The target is a DUF4833 domain-containing protein.

Target sequence: MNKILLRFLLIFCLFTATAYKAHASIPVTCDTLSTDTVPPAYKTQDGKVYPPVPDNPNRLFYLQRSKNINAVCYDVNINPETGLADEKSPINIYWLRFAEANGEKEELTYIQRKFAYGINSKSLGNGSFDIRLVSYDKIPFKLMQGTDGKYHIFAIVSKKRILLKSIFIKTDGGSMWSPNVIFVEMKGTDPETGKEVTERFKP

Starting binder: SKEDIAKLLRLLAALHKDPDLEAEFKKQVKKAAASGLAPEVNEVGDLVLSQDGPKSERRKNIRKLRKIFEKYGVTDVDVDIFM

Here is the predicted structure of the unmutated complex.
């Protein structure tokens, strides 16, 4: 069981569809209007200061890991013809690169998308999806519209319900194929109460 | 063996053009790990997946990766695809 969890953190891949989605129809409007939603900078247990990851109307969550101040962002890919998440590619995934360029957007490599930061999706036929991270498929996520009409990632982590906002992976030693994961931290809100939820677990 | 590592490196590079090789690549990673070659497989993974810093560090990682490919006789692969 523990070997399987470590093995999942080994696996990365690249997804090609996100480059085409980057056309200007979306980012300009959302980012400008969402300045209130920029999360504050914070330190993690490794002592680094992570820059705030900007929000936008399509942002589902972001992922960061120890020793890496960059973020991987996960945005719902709305099909403009249906108004629903795209059936074949429901989530756009990309870097925000803080290490060299103040949050510049950058494509994942194929290997990073396929084995580290990508997702596997299964359409449920109603605009909702079962989602699993390629690097850790033990936690089922549900991509679905909430009562606000916006897409969210709904998860159950350590028996608690979370509308996911961020994932932090703390490692110490090992390798990217077989990391020594100290904890995974998932932050979000309780969908029933709106209260902030933070869950740490050792995978 | 050196041949197993070379095969793994060729599969890793080929995934960029042929995603259908994913299952075979995963099998070779498991085989290498089980045979006690995990440290070298781990170093390759670190260099390919840790393209998270500034361009100077990413270029350094690519140079290291090229040396590993050359060590195992894999000289016909453009490792810049991992940048």
């Amino acid at each position: 069981m523990n070997k399987i969890l470590l093995r999942f953190l080994l696996i990365f891949c690249l997804f090609t569809a996100t480059a085409y989605k980057a056309h200007a129809s979306i980012p300009v409007t959302c980012d400008t209007l969402s300045t209130d939603t920029v999360p504050p900078a914070y330190k993690t247990q490794d002592g680094k200061v992570y820059p705030p990851v900007p929000d936008n109307p399509n942002r589902l969550f972001y992922l960061q890991r120890s020793k890496n101040i960059n973020a991987v962002c996960y945005d719902v890919n709305i099909n403009p013809e249906t108004g629903l998440a795209d059936e074949k590619s429901p989530i756009n995934i990309y870097w925000l690169r803080f290490a060299e360029a103040n949050g510049e957007k950058e494509e994942l490599t194929y290997i990073q998308r396929k084995f580290a930061y990508g997702i596997n999706s299964k359409s449920l036929g109603n605009g909702s999806f079962d989602i699993r991270l390629v690097s850790y498929d033990k936690i089922p996520f549900k991509l679905m519209q909430g009562t606000d009409g916006k897409y969210h990632i709904f998860a159950i982590v350590s028996k608690k319900r979370i509308l996911l906002k961020s994932i932090f992976i703390k490692t110490d030693g090992g390798s990217m194929w077989s990391p020594n994961v100290i904890f995974v931290e998932m932050k979000g809100t309780d969908p029933e109460t709106g209260k902030e939820v933070t869950e740490r677990f050792k995978p | 063996s050196k041949e197993d590592i070379a095969k793994l490196l060729r599969l890793l590079a080929a995934l960029h053009k042929d995603p259908d090789l994913e299952a075979e690549f995963k099998k070779q990673v498991k085989k290498a790990a089980a045979s006690g070659l995990a440290p070298e497989v781990n170093e390759v993974g670190d260099l390919v997946l840790s393209q998270d810093g500034p361009k100077s560090e990413r270029r350094k990682n690519i140079r290291k990766l090229r040396k590993i490919f050359e060590k195992y006789g894999v000289t016909d692969v453009d490792v810049d695809i991992f940048m």

All structures and changes in binding described here are computational predictions, with nothing measured at the bench.

The first candidate carries V29K, in the binder's second helix, where valine has no lasting contact with the target. Predicted affinity increases, and this becomes the running best. The lysine lies against target W177, probably because its longer chain reaches a ring that valine cannot.

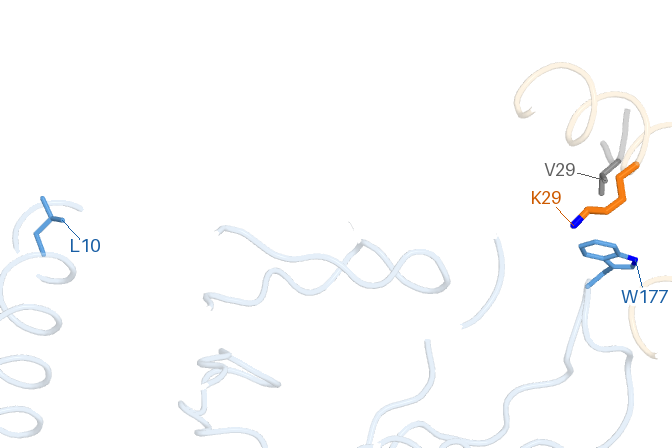
V29K, with the old side chain in gray, the new one in orange, and target L10 and W177 in blue. Each close-up shows one of several predicted models, with close polar atoms joined by dashes; only those that persist from model to model count as bonds in the text.

In the first helix, L12Y replaces a leucine resting on target I111. Predicted affinity decreases sharply. The tyrosine keeps that contact and both touches and hydrogen-bonds to target W177, but binder K55 loses its backbone hydrogen bond to target E100. The larger ring may disturb how the binder sits.

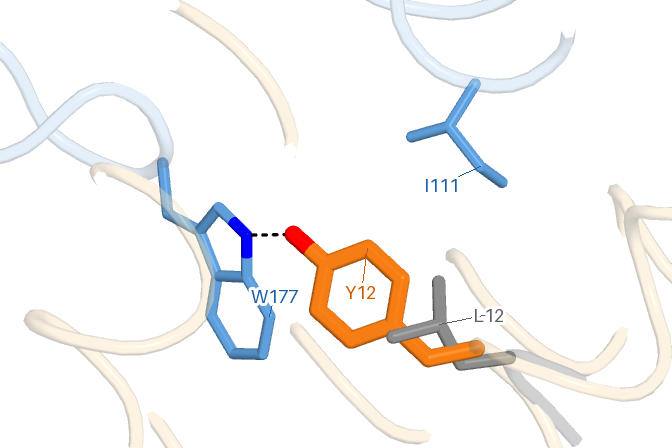
L12Y beside target I111 and W177.

D46T changes a third-helix aspartate that contacts target S175 and hydrogen-bonds to the backbone of target M176. The result is a large decrease in predicted affinity. The binder can no longer be placed reliably; perhaps threonine cannot reproduce the carboxylate's hold on this loop.

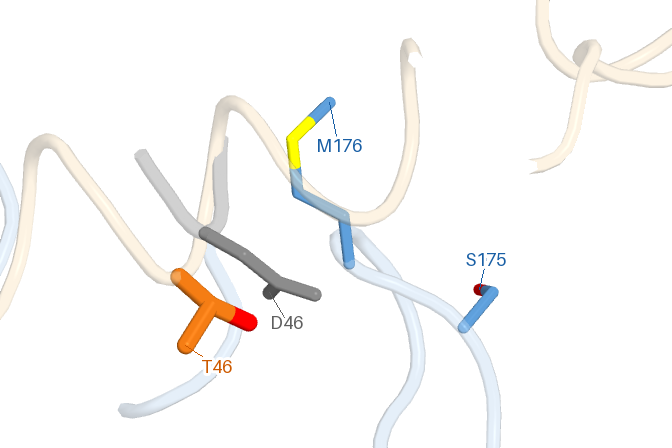
D46T with target S175 and M176.

The next candidate combines H16V, G45I and D52Y. Binder H16 grazes target Y110, G45 grazes target M176 and W177, and D52 forms a salt bridge with target R65 and a hydrogen bond with target N68. Predicted affinity falls steeply, leaving no dependable model of the complex. Added bulk at position 45 or 52 could be responsible, but the effects cannot be separated.

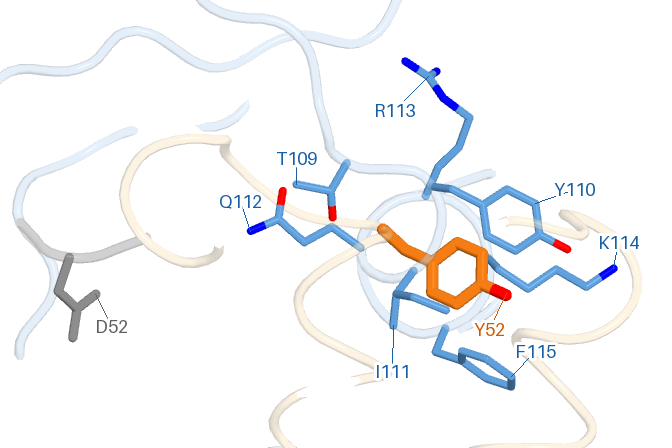
D52Y, with the variant overlaid on the earlier pose and target T109 through F115 drawn.

D52N alone removes the charge from that loop aspartate, the partner of target R65 and N68. Predicted affinity is essentially unchanged, so the running best stays. Asparagine still touches N68 without the salt bridge or hydrogen bond, and binder D46 gains contact with target M176. The charge appears dispensable.

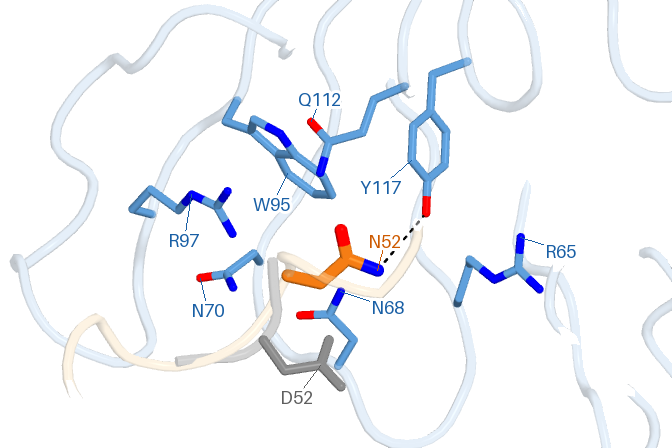
D52N among target residues including R65, N68 and N70.

F25M replaces a second-helix phenylalanine nestled against target F115 and W177. Predicted affinity decreases. Methionine finds no stable partner, suggesting that a flexible chain is a poor substitute for a flat ring between these aromatics.

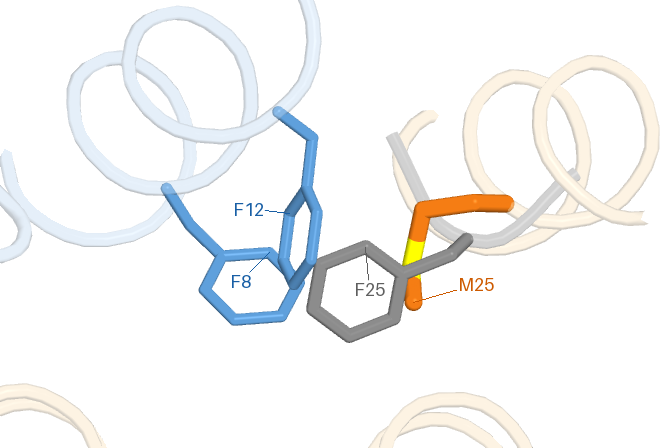
F25M, with the old binder overlaid on the new pose and target F8 and F12 drawn.

Q51K alters a loop glutamine that touches target Q112 and makes a backbone hydrogen bond to target R97. Predicted affinity drops a long way, and the binding arrangement becomes uncertain. Repulsion between lysine and R97 is one possible cause.

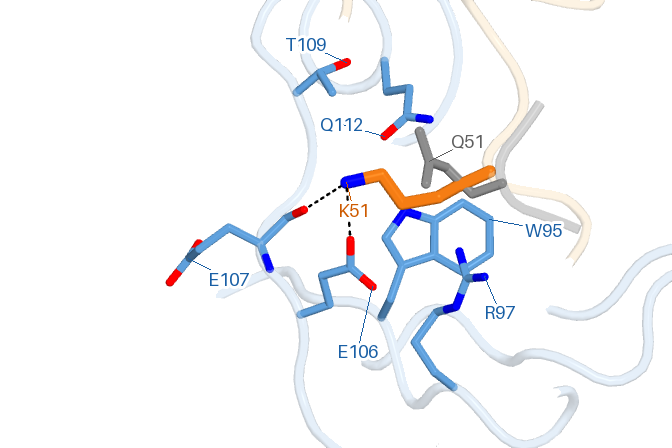
Q51K near target residues including W95, R97 and Q112.

L15F enlarges a first-helix leucine that contacts target Y110 and F115 and has a backbone hydrogen bond to the former. This candidate shows a decrease in predicted affinity. The ring adds contact with target I111, and binder D46 and Q51 gain interactions, but the backbone bond goes, as does binder D52's salt bridge. Leucine seems to fit the space better.

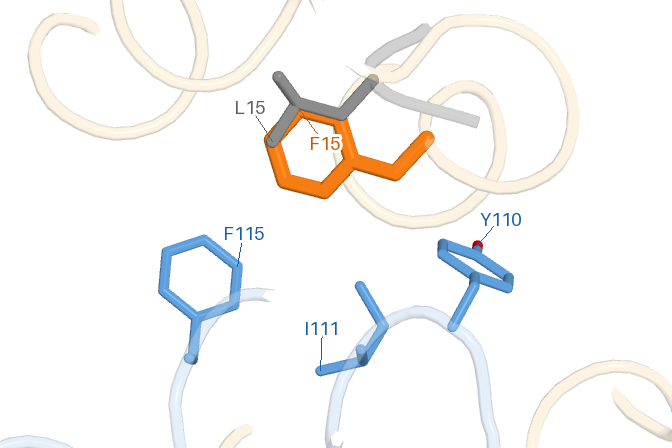
L15F against target Y110, I111 and F115.

L49P changes a third-helix leucine surrounded by target I111, Q112, M176 and W177, with a backbone hydrogen bond to Q112. Predicted affinity decreases greatly, and no convincing complex emerges. Proline probably both distorts the helix and removes a central hydrophobic contact.

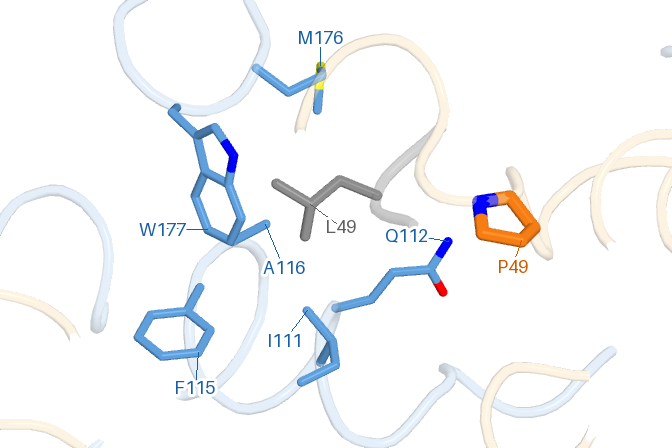
L49P overlaid on the earlier pose, with target residues including I111, Q112, M176 and W177.

L8Y, E22D and A33R arrive together. Binder L8, in the first helix, and A33, in the second, have no consistent partners, while E22 lies against target K114 and F115 and forms a salt bridge with the lysine. Predicted affinity increases, and all three join V29K in the running best. Y8 hydrogen-bonds to target W177, R33 does so to target S178, and D22 keeps the salt bridge. Binder V41's backbone bond to W177 and D52's bridge to target R65 are lost. The new polar contacts may outweigh these losses, though no single mutation can be credited.

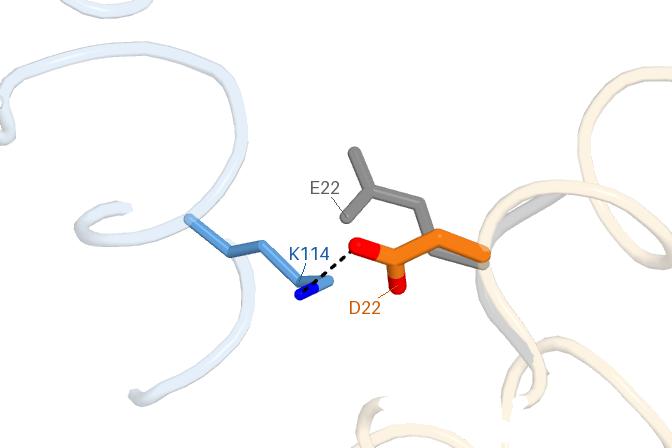
E22D and target K114, with the old binder overlaid on the new pose.

Another combination brings K26H, V41I and D52K. In the running best, K26 has no regular partner, V41 brushes target W177, and D52 touches and hydrogen-bonds to target N68. There is a steep loss of predicted affinity, with no trustworthy placement of the binder. A lysine near target K67 and R97 might be repelled, but either of the other mutations could contribute.

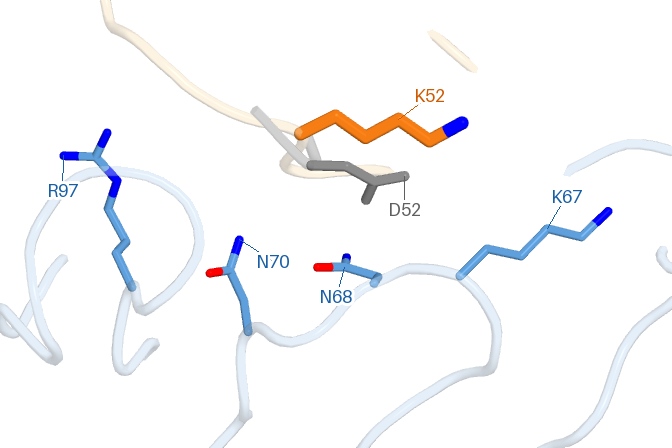
D52K with target K67, N68, N70 and R97.

M83N changes the binder's C-terminal methionine, which only skims target T109. Predicted affinity decreases markedly. Asparagine skims the same residue, while the binder shifts and its D52 regains the bridge to target R65. The local contacts do not explain so large an effect.

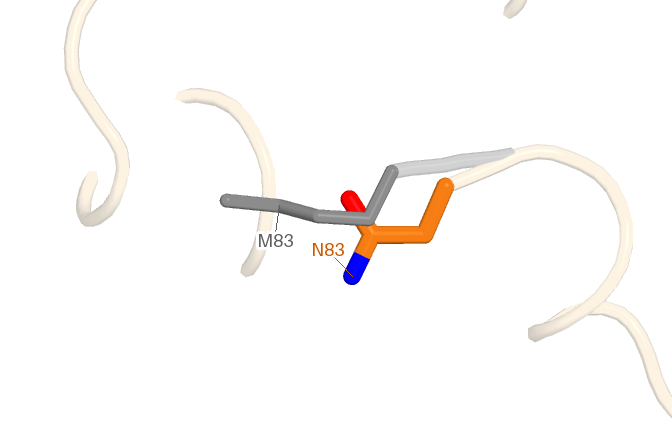
M83N, with no target residue near enough to draw.

L12W returns to the first-helix leucine, now in light contact with target I111 and W177. Predicted affinity comes out far lower. Tryptophan presses against both, yet binder Y8, F25 and K29 all lose their hold on W177, despite gains elsewhere at binder P19 and D52. As with tyrosine, a large ring here seems to make its own contacts at the expense of others.

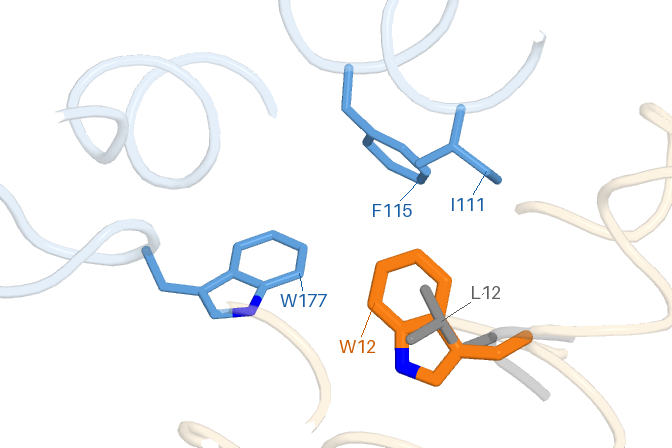
L12W beside target I111, F115 and W177.

F25M is tried again in the current running best, where the phenylalanine still meets target F115 and W177. This time the decrease in predicted affinity is large. The complex is too uncertain to read contacts from, but both results point to a need for the ring.

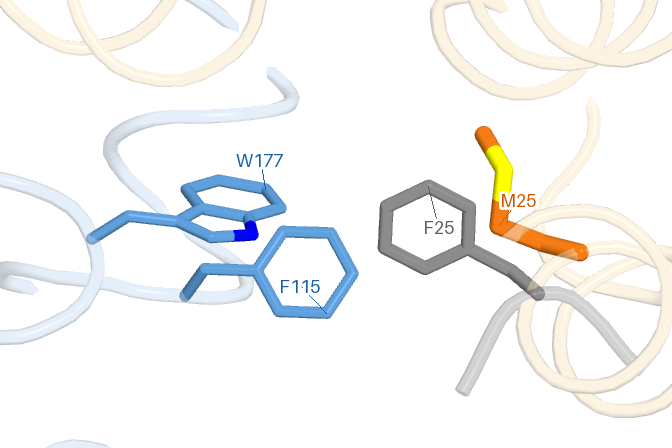
F25M with target F115 and W177.

K29Q swaps the lysine lying on target W177 for a shorter, neutral side chain. Predicted affinity goes down. Glutamine scarcely reaches the tryptophan, which, together with the original valine, suggests that reach matters here.

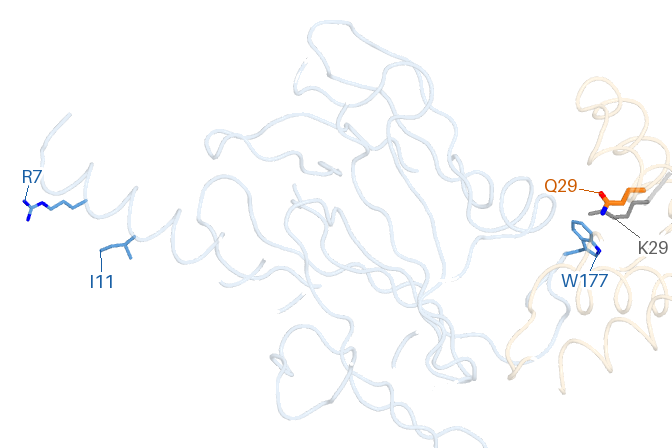
K29Q with target R7, I11 and W177.

H16P replaces a first-helix histidine that now rests against target Y110. Predicted affinity increases, making this the running best. Proline keeps the contact and binder V41 recovers its backbone bond to target W177, although binder P54 and R58 lose interactions with target E100. Proline's compact ring may suit the tyrosine, or its rigidity may favorably adjust the backbone.

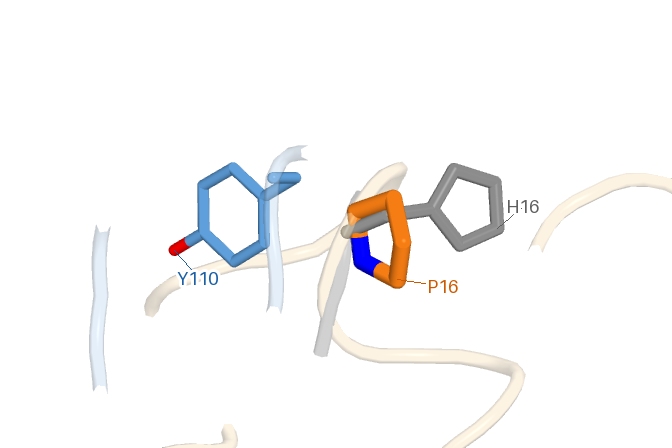
H16P next to target Y110.

V48T puts a hydroxyl on a third-helix residue that lightly touches target T109, I111 and Q112. A decrease in predicted affinity follows. Threonine keeps those glancing contacts and adds one with target W177, while binder L12, L49 and P54 gain interactions. The contacts do not account for the loss; partly burying a polar group may be costly.

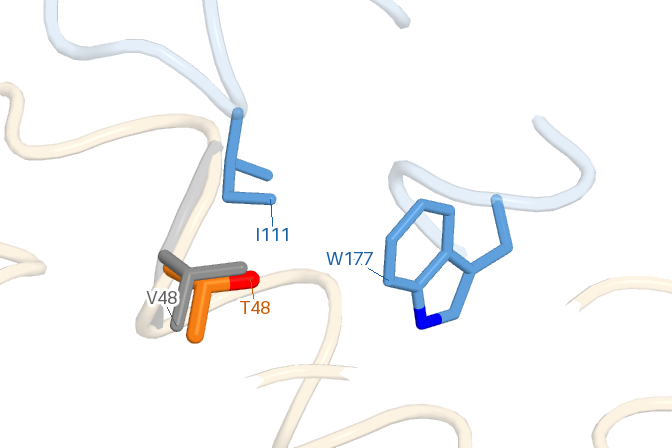
V48T near target I111 and W177.

I5M changes a first-helix isoleucine with no persistent target contact. Predicted affinity holds about level, and the mutation is not kept. Binder L49 gains a backbone bond to target Q112, but methionine also finds no partner, which probably explains the indifference.

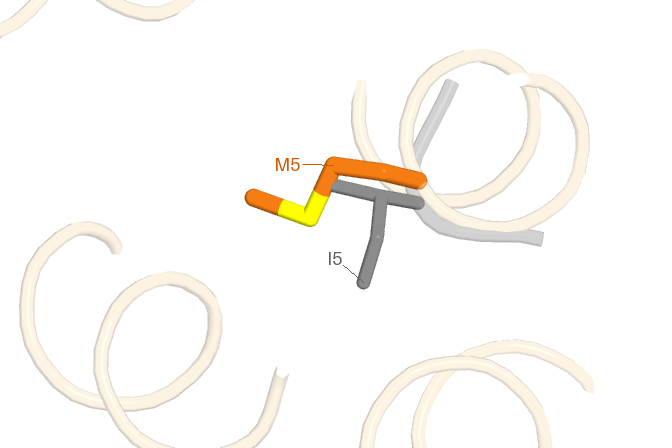
I5M, with no target residue within drawing range.

The best design overall is the H16P candidate, which carries L8Y, H16P, E22D, V29K and A33R and has a far higher predicted affinity than the starting binder.

Final binder: SKEDIAKYLRLLAALPKDPDLDAEFKKQKKKARASGLAPEVNEVGDLVLSQDGPKSERRKNIRKLRKIFEKYGVTDVDVDIFM

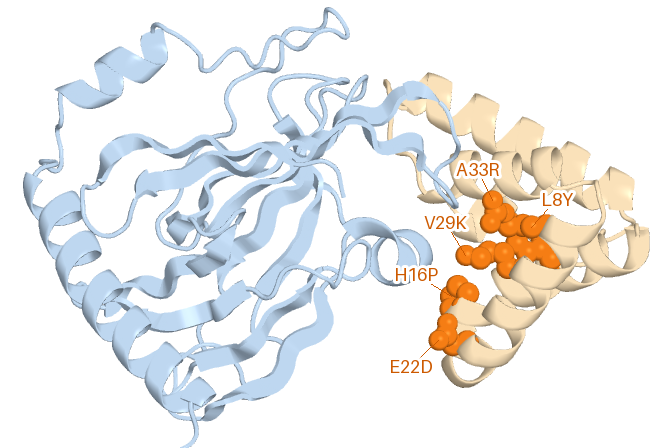
The final complex, with the target in pale blue, the binder in pale orange, and side chains that differ from the start as orange spheres.

The predictions favor a binder that surrounds target W177 and covers the neighboring Y110, I111 and F115. On the binder, that means an aromatic F25, a long K29, leucines at 12, 15 and 49, a nonpolar V48, and proline at 16. Binder Y8, bonded to the tryptophan, and D22, paired with target K114, are supported only as a set with R33, whose hydrogen bond does not persist in the final model. Around this core, the favored polar residues are D46 against the backbone of target M176, Q51 with backbone bonds to target N70 and R97, and aspartate or asparagine at 52 beside target N68.

The predictions disfavor large rings at binder positions 12 and 15, methionine at 25, threonine at 46 or 48, proline at 49, lysine at 51 and, for unclear reasons, asparagine at 83. Tyrosine and lysine at 52 are suspect, though seen only alongside other mutations. Above all, they favor reaching target W177 from previously unused positions while keeping the side chains that already fit around it.